# Nanobody replacements against CcmA

The target was the heme ABC transporter ATP-binding protein CcmA from Abyssibacter.

Target sequence: MHLDSNAPRLMLQLDDVVLRRGRKPLIGPLSASCSGGTVTHLRGPNGVGKTTLIHALVGLREPDGGTIRWQGEDVFDRPESLRRSLCFIAHDASGSGALTAVESLRFVLALNNEPVEQAADALRQTGLRGRSLMQPVRTLSAGQQRRVALARLVVTKAQLWVLDEPLNALDDASRSLLCQRFADHAAAGGIVVVTSHQPLPIDARCIDLLSA

Starting nanobody, numbered sequentially along the chain: EVQLVESGGGLVQPGGSLRLSCAASGFTSSFYSTAWFRQAPGKEREGVSGIANSTGNTYYADSVKGRFTISSDNAKNTVYLQMNSLRPEDTAVYYCARLDVYVDSSGYVKEYMYWGKGTLVTVSS

Structure prediction before any mutation:
């Protein structure tokens, strides 16, 4: 029998990460790790500090100090490697407004080499109904737009989920189902990093962001 | 001001070729994807091809695989669609679209899709 301790394990590692807005310190130094099998709830002061960290985690913004590593490699040396493993869902999900809900999800799935034929069923599983599937996303309610963005989670093969306030505009039943998806992804060896001003109704690690 | 400008459409005989260009200006984000959509009269709009400029992933609709090639010249902020072996069913208005990931005025990361005005491709003998 061998259990190979060298088997690939998902790891997002922050080492002494510092983030500033201009010369003003926002975050850091921060050291943390998010390993396969975890849901991590990012907590901290209201405002741009959590969002600035989200920028860095998704490879949009290099930290002002320290490093962020995905699978042992600095994400800013190889940002395409992180982004191929990544499902990012933004705070405001209205981005594909001219497309219908089905078109919007099919577009995102296609760009990520994920099965586009599952788009309509994925939308239905998030609770989007009937004619709303064929309406432009800009005409949907905030809750419906949130469901369109979240529908990718039903289909995605991405190992790392970074979710910015994903529970907003959802009713209690939908929040519970979504948090169960987080737990299920983690149980399958994936990583979830989520911001929320609401408690998560699942076991999650907490990372508290402290002002510099 | 952000802008997408398509060019290269026109009339061509079956079996011919066209090259569409989508020139982007005014955008500041380096995290984006670009795609071509088309809409024929009486038909639903459909995705044709796309490139995730941030990862290099490309995709093609089954109906165009092997005939169309998408490419990017990031230094010129231009995405191209080379269309070969054109067929009458390729007749449509072709739209360039760009999904941009950016930071809004409140400091949040957002995704927003911008569209060009479209360019007509007619494949007819």
């Amino acid at each position: 029998m061998h259990l190979d301790s060298n088997a690939p394990r998902l790891m997002l590692q922050l080492d002494d990460v510092v983030l500033r807005r201009g010369r003003k310190p926002l975050i850091g130094p921060l050291s943390a790790s998010c390993s396969g099998g975890t849901v991590t709830h990012l907590r901290g002061p209201n405002g741009v500090g959590k969002t600035t960290l989200i920028h860095a985690l998704v490879g949009l913004r290099e930290p002002d100090g320290g490093t962020i590593r995905w699978q042992g490699e600095d994400v800013f040396d190889r940002p395409e490697s992180l982004r191929r493993s990544l499902c990012f869902i933004a705070h405001d999900a209205s981005g594909s407004g001219a497309l219908t809900a089905v078109e919007s999800l099919r577009f995102v799935l296609a760009l990520n080499n994920e099965p586009v034929e599952q788009a309509a069923d994925a939308l239905r599983q998030t609770g989007l109904r009937g004619r709303s599937l064929m309406q432009p996303v800009r005409t949907l309610s905030a809750g419906q737009q949130r469901r369109v963005a979240l529908a990718r989670l039903v289909v995605t093969k991405a190992q790392l989920w970074v979710l910015d306030e994903p529970l907003n505009a959802l009713d209690d039943a939908s929040r519970s189902l979504l948090c169960q998806r987080f737990a299920d992804h983690a149980a399958a060896g994936g990583i979830v990093v989520v911001t929320s001003h609401q408690p998560l109704p699942i076991d999650a690690r907490c990372i508290d962001l402290l002002s510099a | 001001e952000v802008q997408l400008v398509e060019s290269g459409g026109g009339l061509v005989q079956p079996g011919g070729s066209l090259r569409l260009s989508c020139a982007a200006s005014g955008f500041t984000s380096s995290f984006y994807s670009t795609a071509w959509f088309r809409q024929a009269p009486g038909k639903e709009r459909e995705g044709v091809s796309g490139i995730a400029n941030s990862t290099g992933n490309t995709y093609y609709a089954d109906s165009v695989k092997g005939r169309f090639t998408i490419s990017s010249d990031n230094a010129k902020n231009t995405v191209y669609l080379q269309m070969n072996s054109l067929r009458p069913e390729d007749t449509a208005v072709y739209y360039c679209a760009r999904l941009d990931v950016y930071v809004d005025s409140s400091g949040y990361v957002k995704e927003y899709m911008y569209w060009g005005k479209g360019t007509l491709v007619t494949v007819s003998s």

All structures and outcomes here are model predictions, and none was measured experimentally.

## Design 1: S33P/G50N

The binder's Ser33 (CDR1) and Gly50 (CDR2) both just grazed the target's Leu111. With proline and asparagine there, the design was predicted to bind far worse than the starting nanobody. No reliable pose emerged. Proline restricts the backbone and asparagine needs more room than glycine, so either might have disturbed the binding surface.

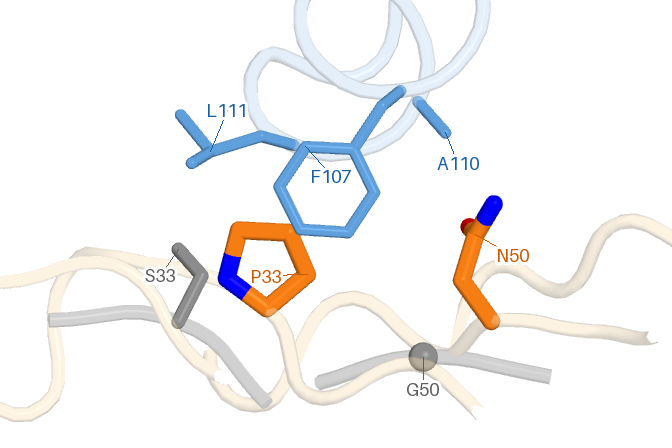
S33P/G50N near target Phe107, Ala110 and Leu111, with old side chains gray, new ones orange and target residues blue. The close-ups each come from a single predicted structure, whose polar contacts are dashed; the description keeps to bonds found in a majority of the models.

## Design 2: Y112E/M113F

In CDR3, Tyr112 lay against target Gly95, while Met113 made a backbone hydrogen bond to Gly95 and touched target Leu99 and Phe107. The modelled interaction got much weaker. Glu112 found no steady partner, and Phe113 contacted target Ser96, Leu99 and Phe107. Binder residues 111 and 113 both lost their backbone bonds to Gly95, which may have contributed.

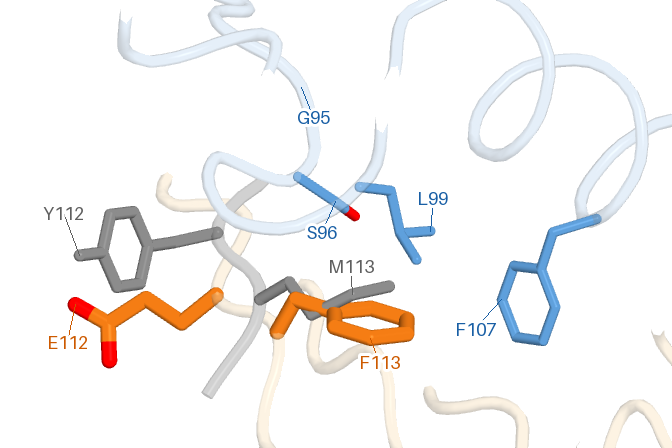
Y112E/M113F with target Gly95, Ser96, Leu99 and Phe107.

## Design 3: S33Y/N57Y

Ser33 only brushed target Leu111, whose backbone was hydrogen-bonded to Asn57 of CDR2. Two tyrosines left predicted binding about unchanged, and neither was kept. Tyr33 packed against target Phe107 and Leu111 and hydrogen-bonded to Asn112, while Tyr57 met target Arg84, Asn112 and Asn113. Losing the Leu111 bond and some CDR3 contacts with Gly95 perhaps cancelled these gains.

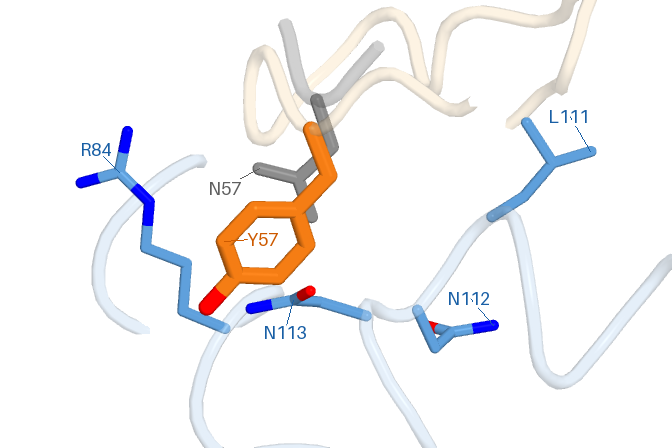
N57Y with target Arg84, Leu111, Asn112 and Asn113.

## Design 4: S54F/Y108M

Ser54 in CDR2 rested against target Arg83, and Tyr108 in CDR3 skimmed target Thr51 and His91. This pair was far inferior to the start by the score. The model could not place the binder with confidence. Phenylalanine may have been too bulky beside Arg83, although the two replacements could not be separated.

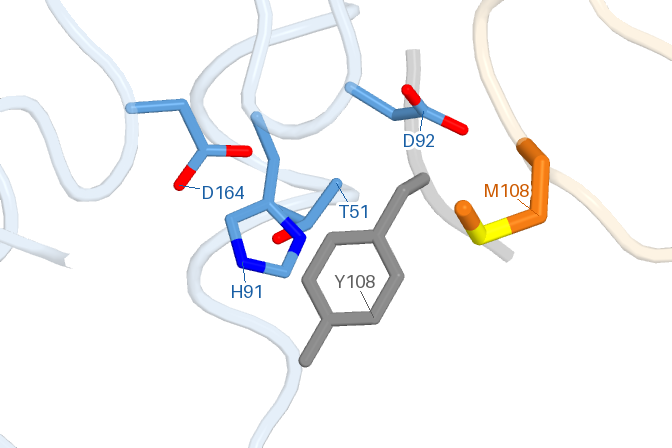
Y108M with target Thr51, His91, Asp92 and Asp164.

## Design 5: F31H

The ring of Phe31 in CDR1 sat against target Leu60 and Arg83. With histidine, the nanobody was predicted to bind much more weakly, and its pose became uncertain. A smaller, more polar ring probably made a poorer partner for leucine and the hydrocarbon stem of arginine.

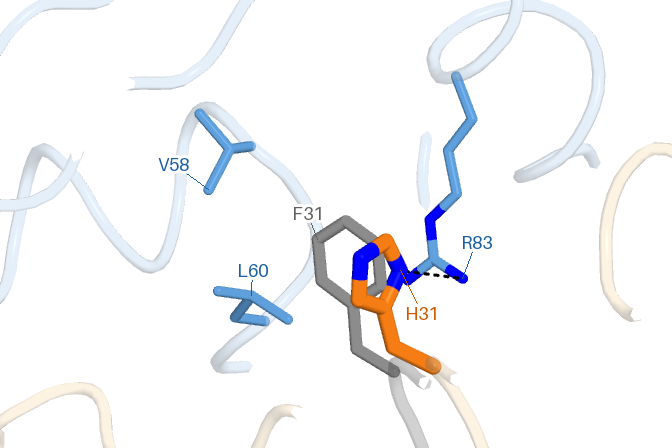
F31H with target Val58, Leu60 and Arg83.

## Design 6: Y59F

Tyr59 in CDR2 touched Ala110 on a target helix. Removing its hydroxyl made the modelled interaction far weaker. No dependable pose remained, and since the hydroxyl had shown no hydrogen bond to the target, the contacts did not explain the drop.

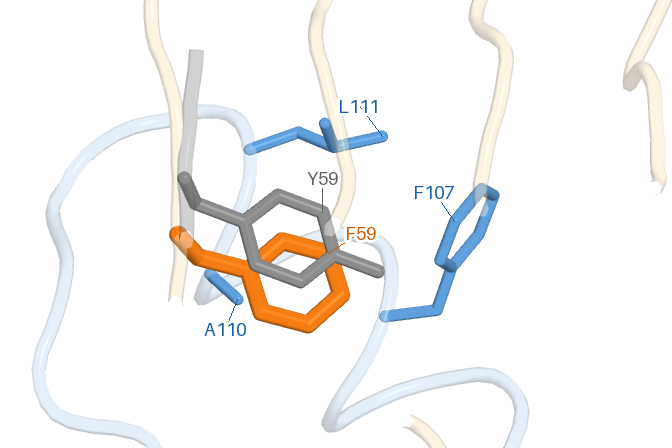
Y59F with target Phe107, Ala110 and Leu111.

## Design 7: A52G/Y108W

Ala52 in CDR2 made only glancing contact with target Leu111, as Tyr108 did with target Thr51 and His91. The design was predicted to bind far worse than the start and had no convincing placement. Glycine might have loosened CDR2, or tryptophan might have crowded its surroundings.

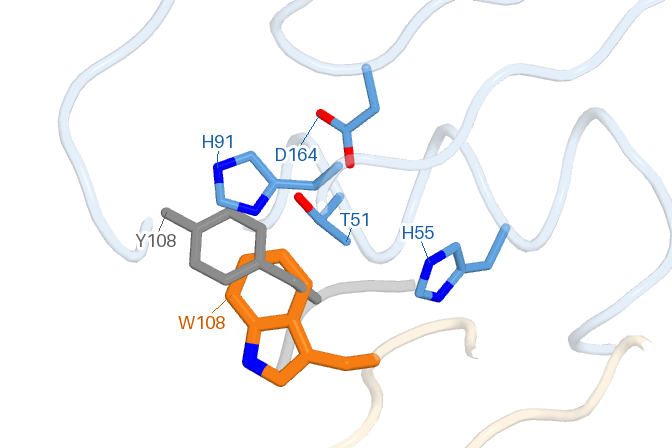
Y108W with target Thr51, His55, His91 and Asp164.

## Design 8: Y59F/V109Y

Tyr59 contacted target Ala110, while Val109 in CDR3 lay against target His55, Leu60 and Phe88. Together, these replacements were predicted to bind more tightly, and this became the best design so far.

Phe59 now covered target Phe107, Ala110 and Leu111, and Tyr109 reached target Leu60, Phe88 and Ala90. The binder's Val101 and Val103 also gained contact with Leu60, though its Lys110 lost a salt bridge to target Asp92. Because Y59F alone had fared badly, V109Y made the difference in that background, probably by filling a hydrophobic patch more fully. Whether Phe59 helped once Tyr109 was present remained open.

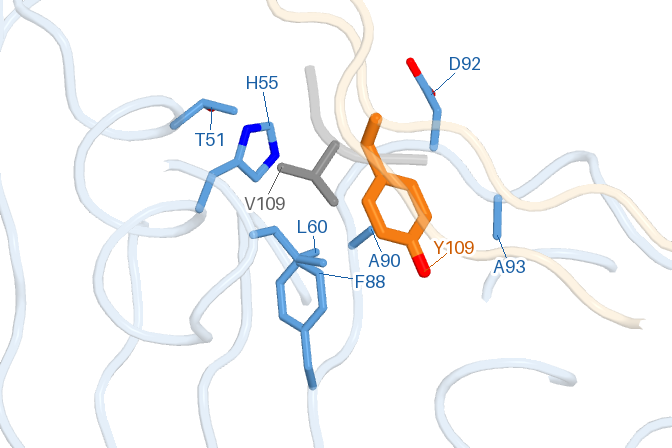
V109Y with target His55, Leu60, Phe88, Ala90 and neighbors.

## Design 9: F31I/Y109G

Both original rings touched target Leu60, with Phe31 also meeting Arg83, and Tyr109 meeting Phe88 and Ala90. Against design 8, the modelled interaction got much weaker. No trustworthy pose was found, plausibly because so much nonpolar surface had been removed around Leu60.

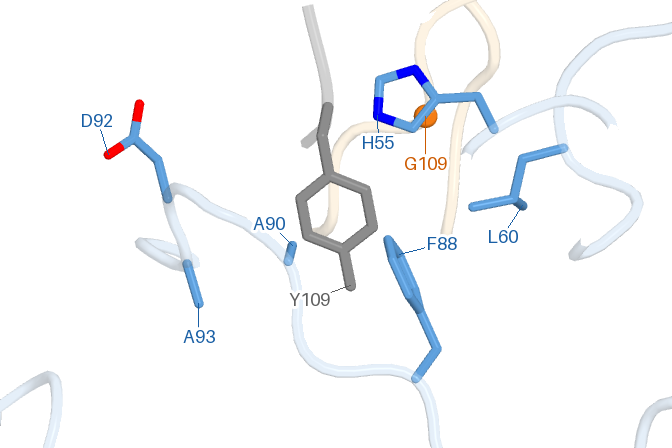
Y109G overlaid on the earlier design's pose, with target Leu60, Phe88, Ala90 and neighbors.

## Design 10: V103A/Y112N

Within CDR3, Val103 leaned on target His55 and Leu60, and Tyr112 on target Gly95. The smaller side chains were far inferior to design 8 by the score, and left the pose unresolved. Either could have cost packing or altered the shape of the loop.

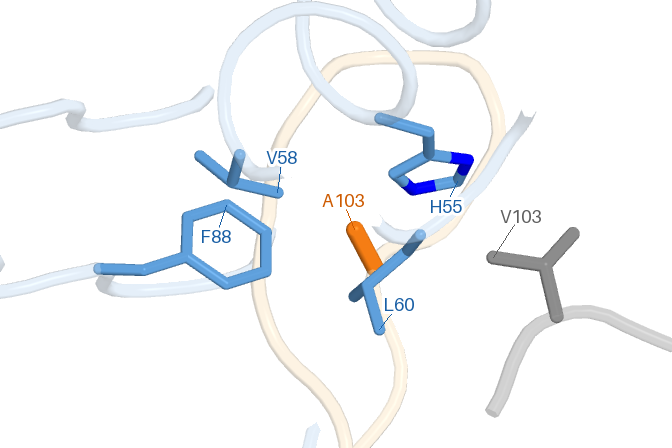
V103A overlaid on the earlier design's pose, with target His55, Val58, Leu60 and Phe88.

## Design 11: S54N

The small side chain of Ser54 sat against target Arg83. With asparagine, the nanobody was predicted to bind far worse than design 8. Asn54 merely grazed target Glu80 and Arg83. Taken with the phenylalanine in design 4, this suggested little room for anything larger than serine.

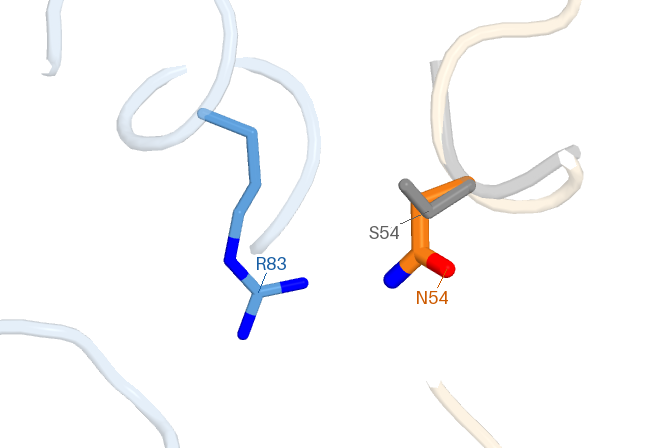
S54N beside target Arg83.

## Design 12: M113F

In design 8, Met113 packed against target Leu99 and Phe107. Phenylalanine made the modelled interaction much weaker. It nevertheless kept both contacts and added packing and a backbone hydrogen bond with target Ser96, so the contacts alone gave no explanation. As in design 2, a rigid ring may have fitted less comfortably than flexible methionine.

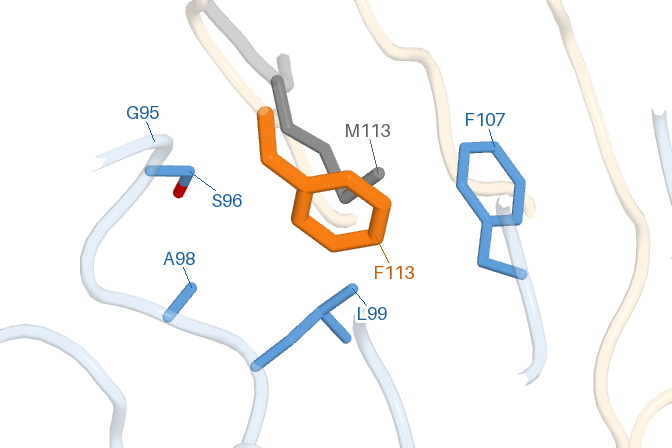
M113F with target Gly95, Ser96, Ala98, Leu99 and Phe107.

## Design 13: S30G/F31T

In CDR1, Ser30 brushed target Arg83, while Phe31 spanned target Leu60 and Arg83. This design was predicted to bind much more weakly than design 8. Gly30 stayed peripheral, and Thr31 touched and hydrogen-bonded to Arg83 but did not reach Leu60. The new bond seemingly could not make up for the missing ring, though glycine may have shared the cost.

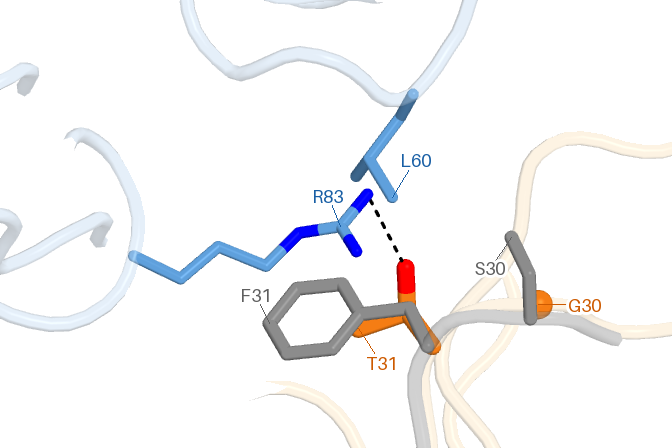
S30G/F31T with target Leu60 and Arg83.

## Design 14: A52D

Ala52 lay at the edge of the interface, scarcely touching target Leu111. Aspartate proved superior by the score and was carried into the best design so far. Asp52 still only grazed Leu111, while the binder's Phe31 picked up target Pro79. A negative charge might have suited the region around target Arg83, but no salt bridge appeared and the cause stayed uncertain.

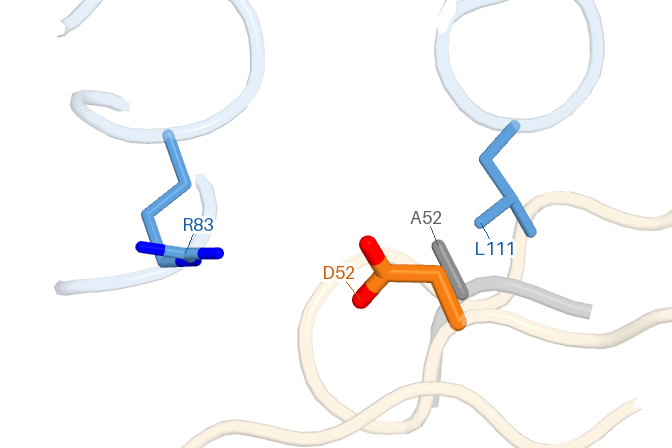
A52D with target Arg83 and Leu111.

## Design 15: F31W/Y108K

Phe31 now contacted target Leu60, Pro79 and Arg83, whereas Tyr108 had no steady partner on the target. The pair was predicted to bind better than design 14, and both replacements were kept.

Trp31 held Leu60 and Arg83 but not Pro79, Lys108 made no lasting contact, and the binder's Ser54 regained its packing against Arg83. A broad aromatic ring fitted the apparent preference at position 31, but without single replacements neither could take the credit.

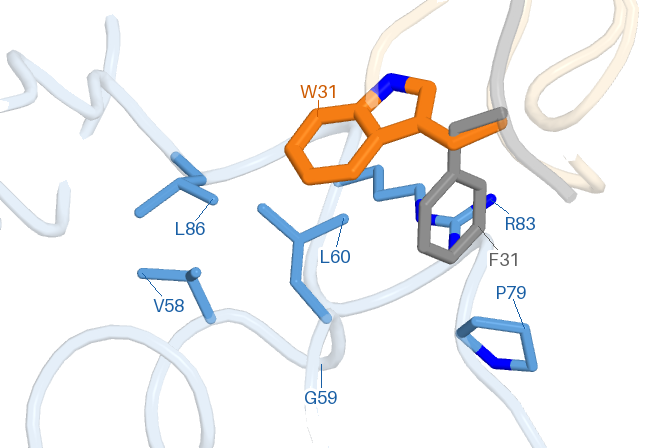
F31W with target Leu60, Pro79, Arg83 and neighbors.

## Design 16: F59M/K110N

Phe59 lay across target Phe107, Ala110 and Leu111, while Lys110 in CDR3 had no stable target contact. Relative to design 15, the modelled interaction got weaker. Met59 kept Ala110 and Leu111 but lost Phe107, and Asn110 remained unengaged. The binder's Ser33 shifted from Leu111 to Phe107, and Trp31 gained target Leu86. Losing contact between the two aromatic rings was one plausible cost, though K110N may also have mattered.

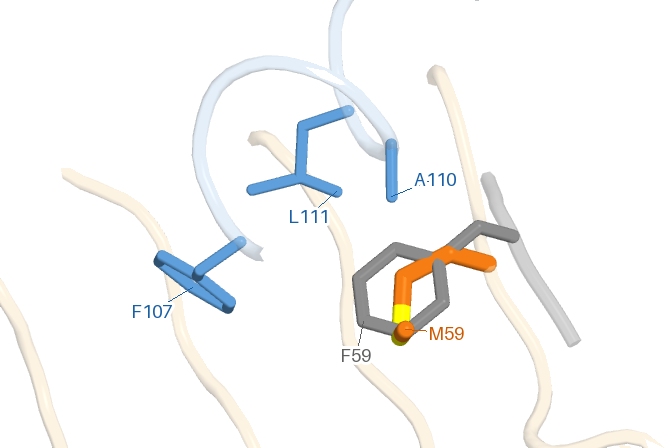
F59M with target Phe107, Ala110 and Leu111.

## Design 17: D52P/Y112I

Asp52 skimmed target Leu111, and Tyr112 no longer touched the target consistently. This design was predicted to bind worse than design 15 and was not kept. Pro52 packed against Leu111, but the binder's Asn57 lost its hydrogen bond to that residue's backbone. Ile112 found no partner, and framework Phe37 moved from target Leu99 to Phe107. Proline may have reshaped CDR2, although its effect was not isolated.

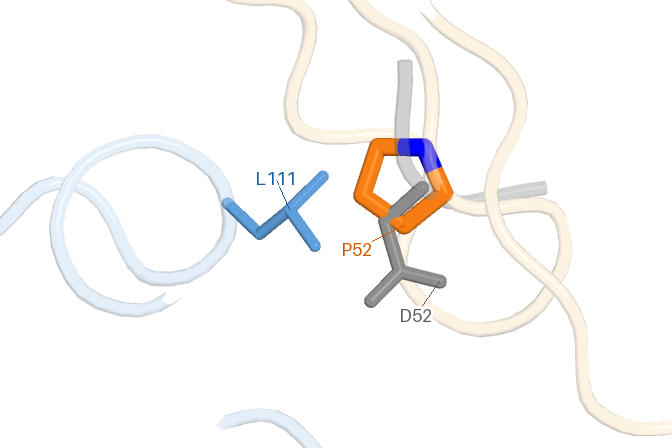
D52P beside target Leu111.

## The final design and what the target favors

Design 15 was the best overall, carrying F31W/A52D/Y59F/Y108K/V109Y. It was predicted to bind far better than the starting nanobody, with a confidently modelled interface.

Final sequence: EVQLVESGGGLVQPGGSLRLSCAASGFTSSWYSTAWFRQAPGKEREGVSGIDNSTGNTFYADSVKGRFTISSDNAKNTVYLQMNSLRPEDTAVYYCARLDVYVDSSGKYKEYMYWGKGTLVTVSS

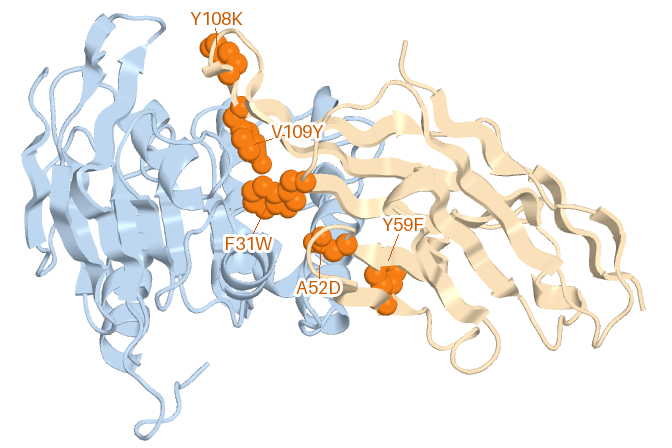
The final complex, with the target pale blue, the binder pale orange and side chains that differ from the start as orange spheres.

The predictions favored nonpolar cover over two target patches. Around Leu60 and Phe88, they preferred large aromatic side chains at binder positions 31 and 109, supported by Val101 and Val103. Across target Leu99, Phe107, Ala110 and Leu111, they favored flexible methionine at binder position 113 and, alongside Tyr109, an aromatic ring at 59. The binder's Ala35, Phe37, Leu99 and Trp115 completed that surface but were never varied.

Near target Arg83, the models preferred a small serine at binder position 54 and aspartate at 52. The final interface also retained hydrogen bonds from binder Thr55 to target Arg84 and from Asn57 to target Leu111, plus a salt bridge from binder Arg45 to target Glu103.

The predictions argued against smaller or more polar residues at 31, larger ones at 54, and phenylalanine at 113. Designs that shrank 103 or 109, introduced proline at 33 or 52, or replaced Tyr112 also fared worse, though always with a second replacement. Extra contacts did not guarantee tighter predicted binding, and Y59F showed that a replacement unfavorable alone could still belong to a favorable pair.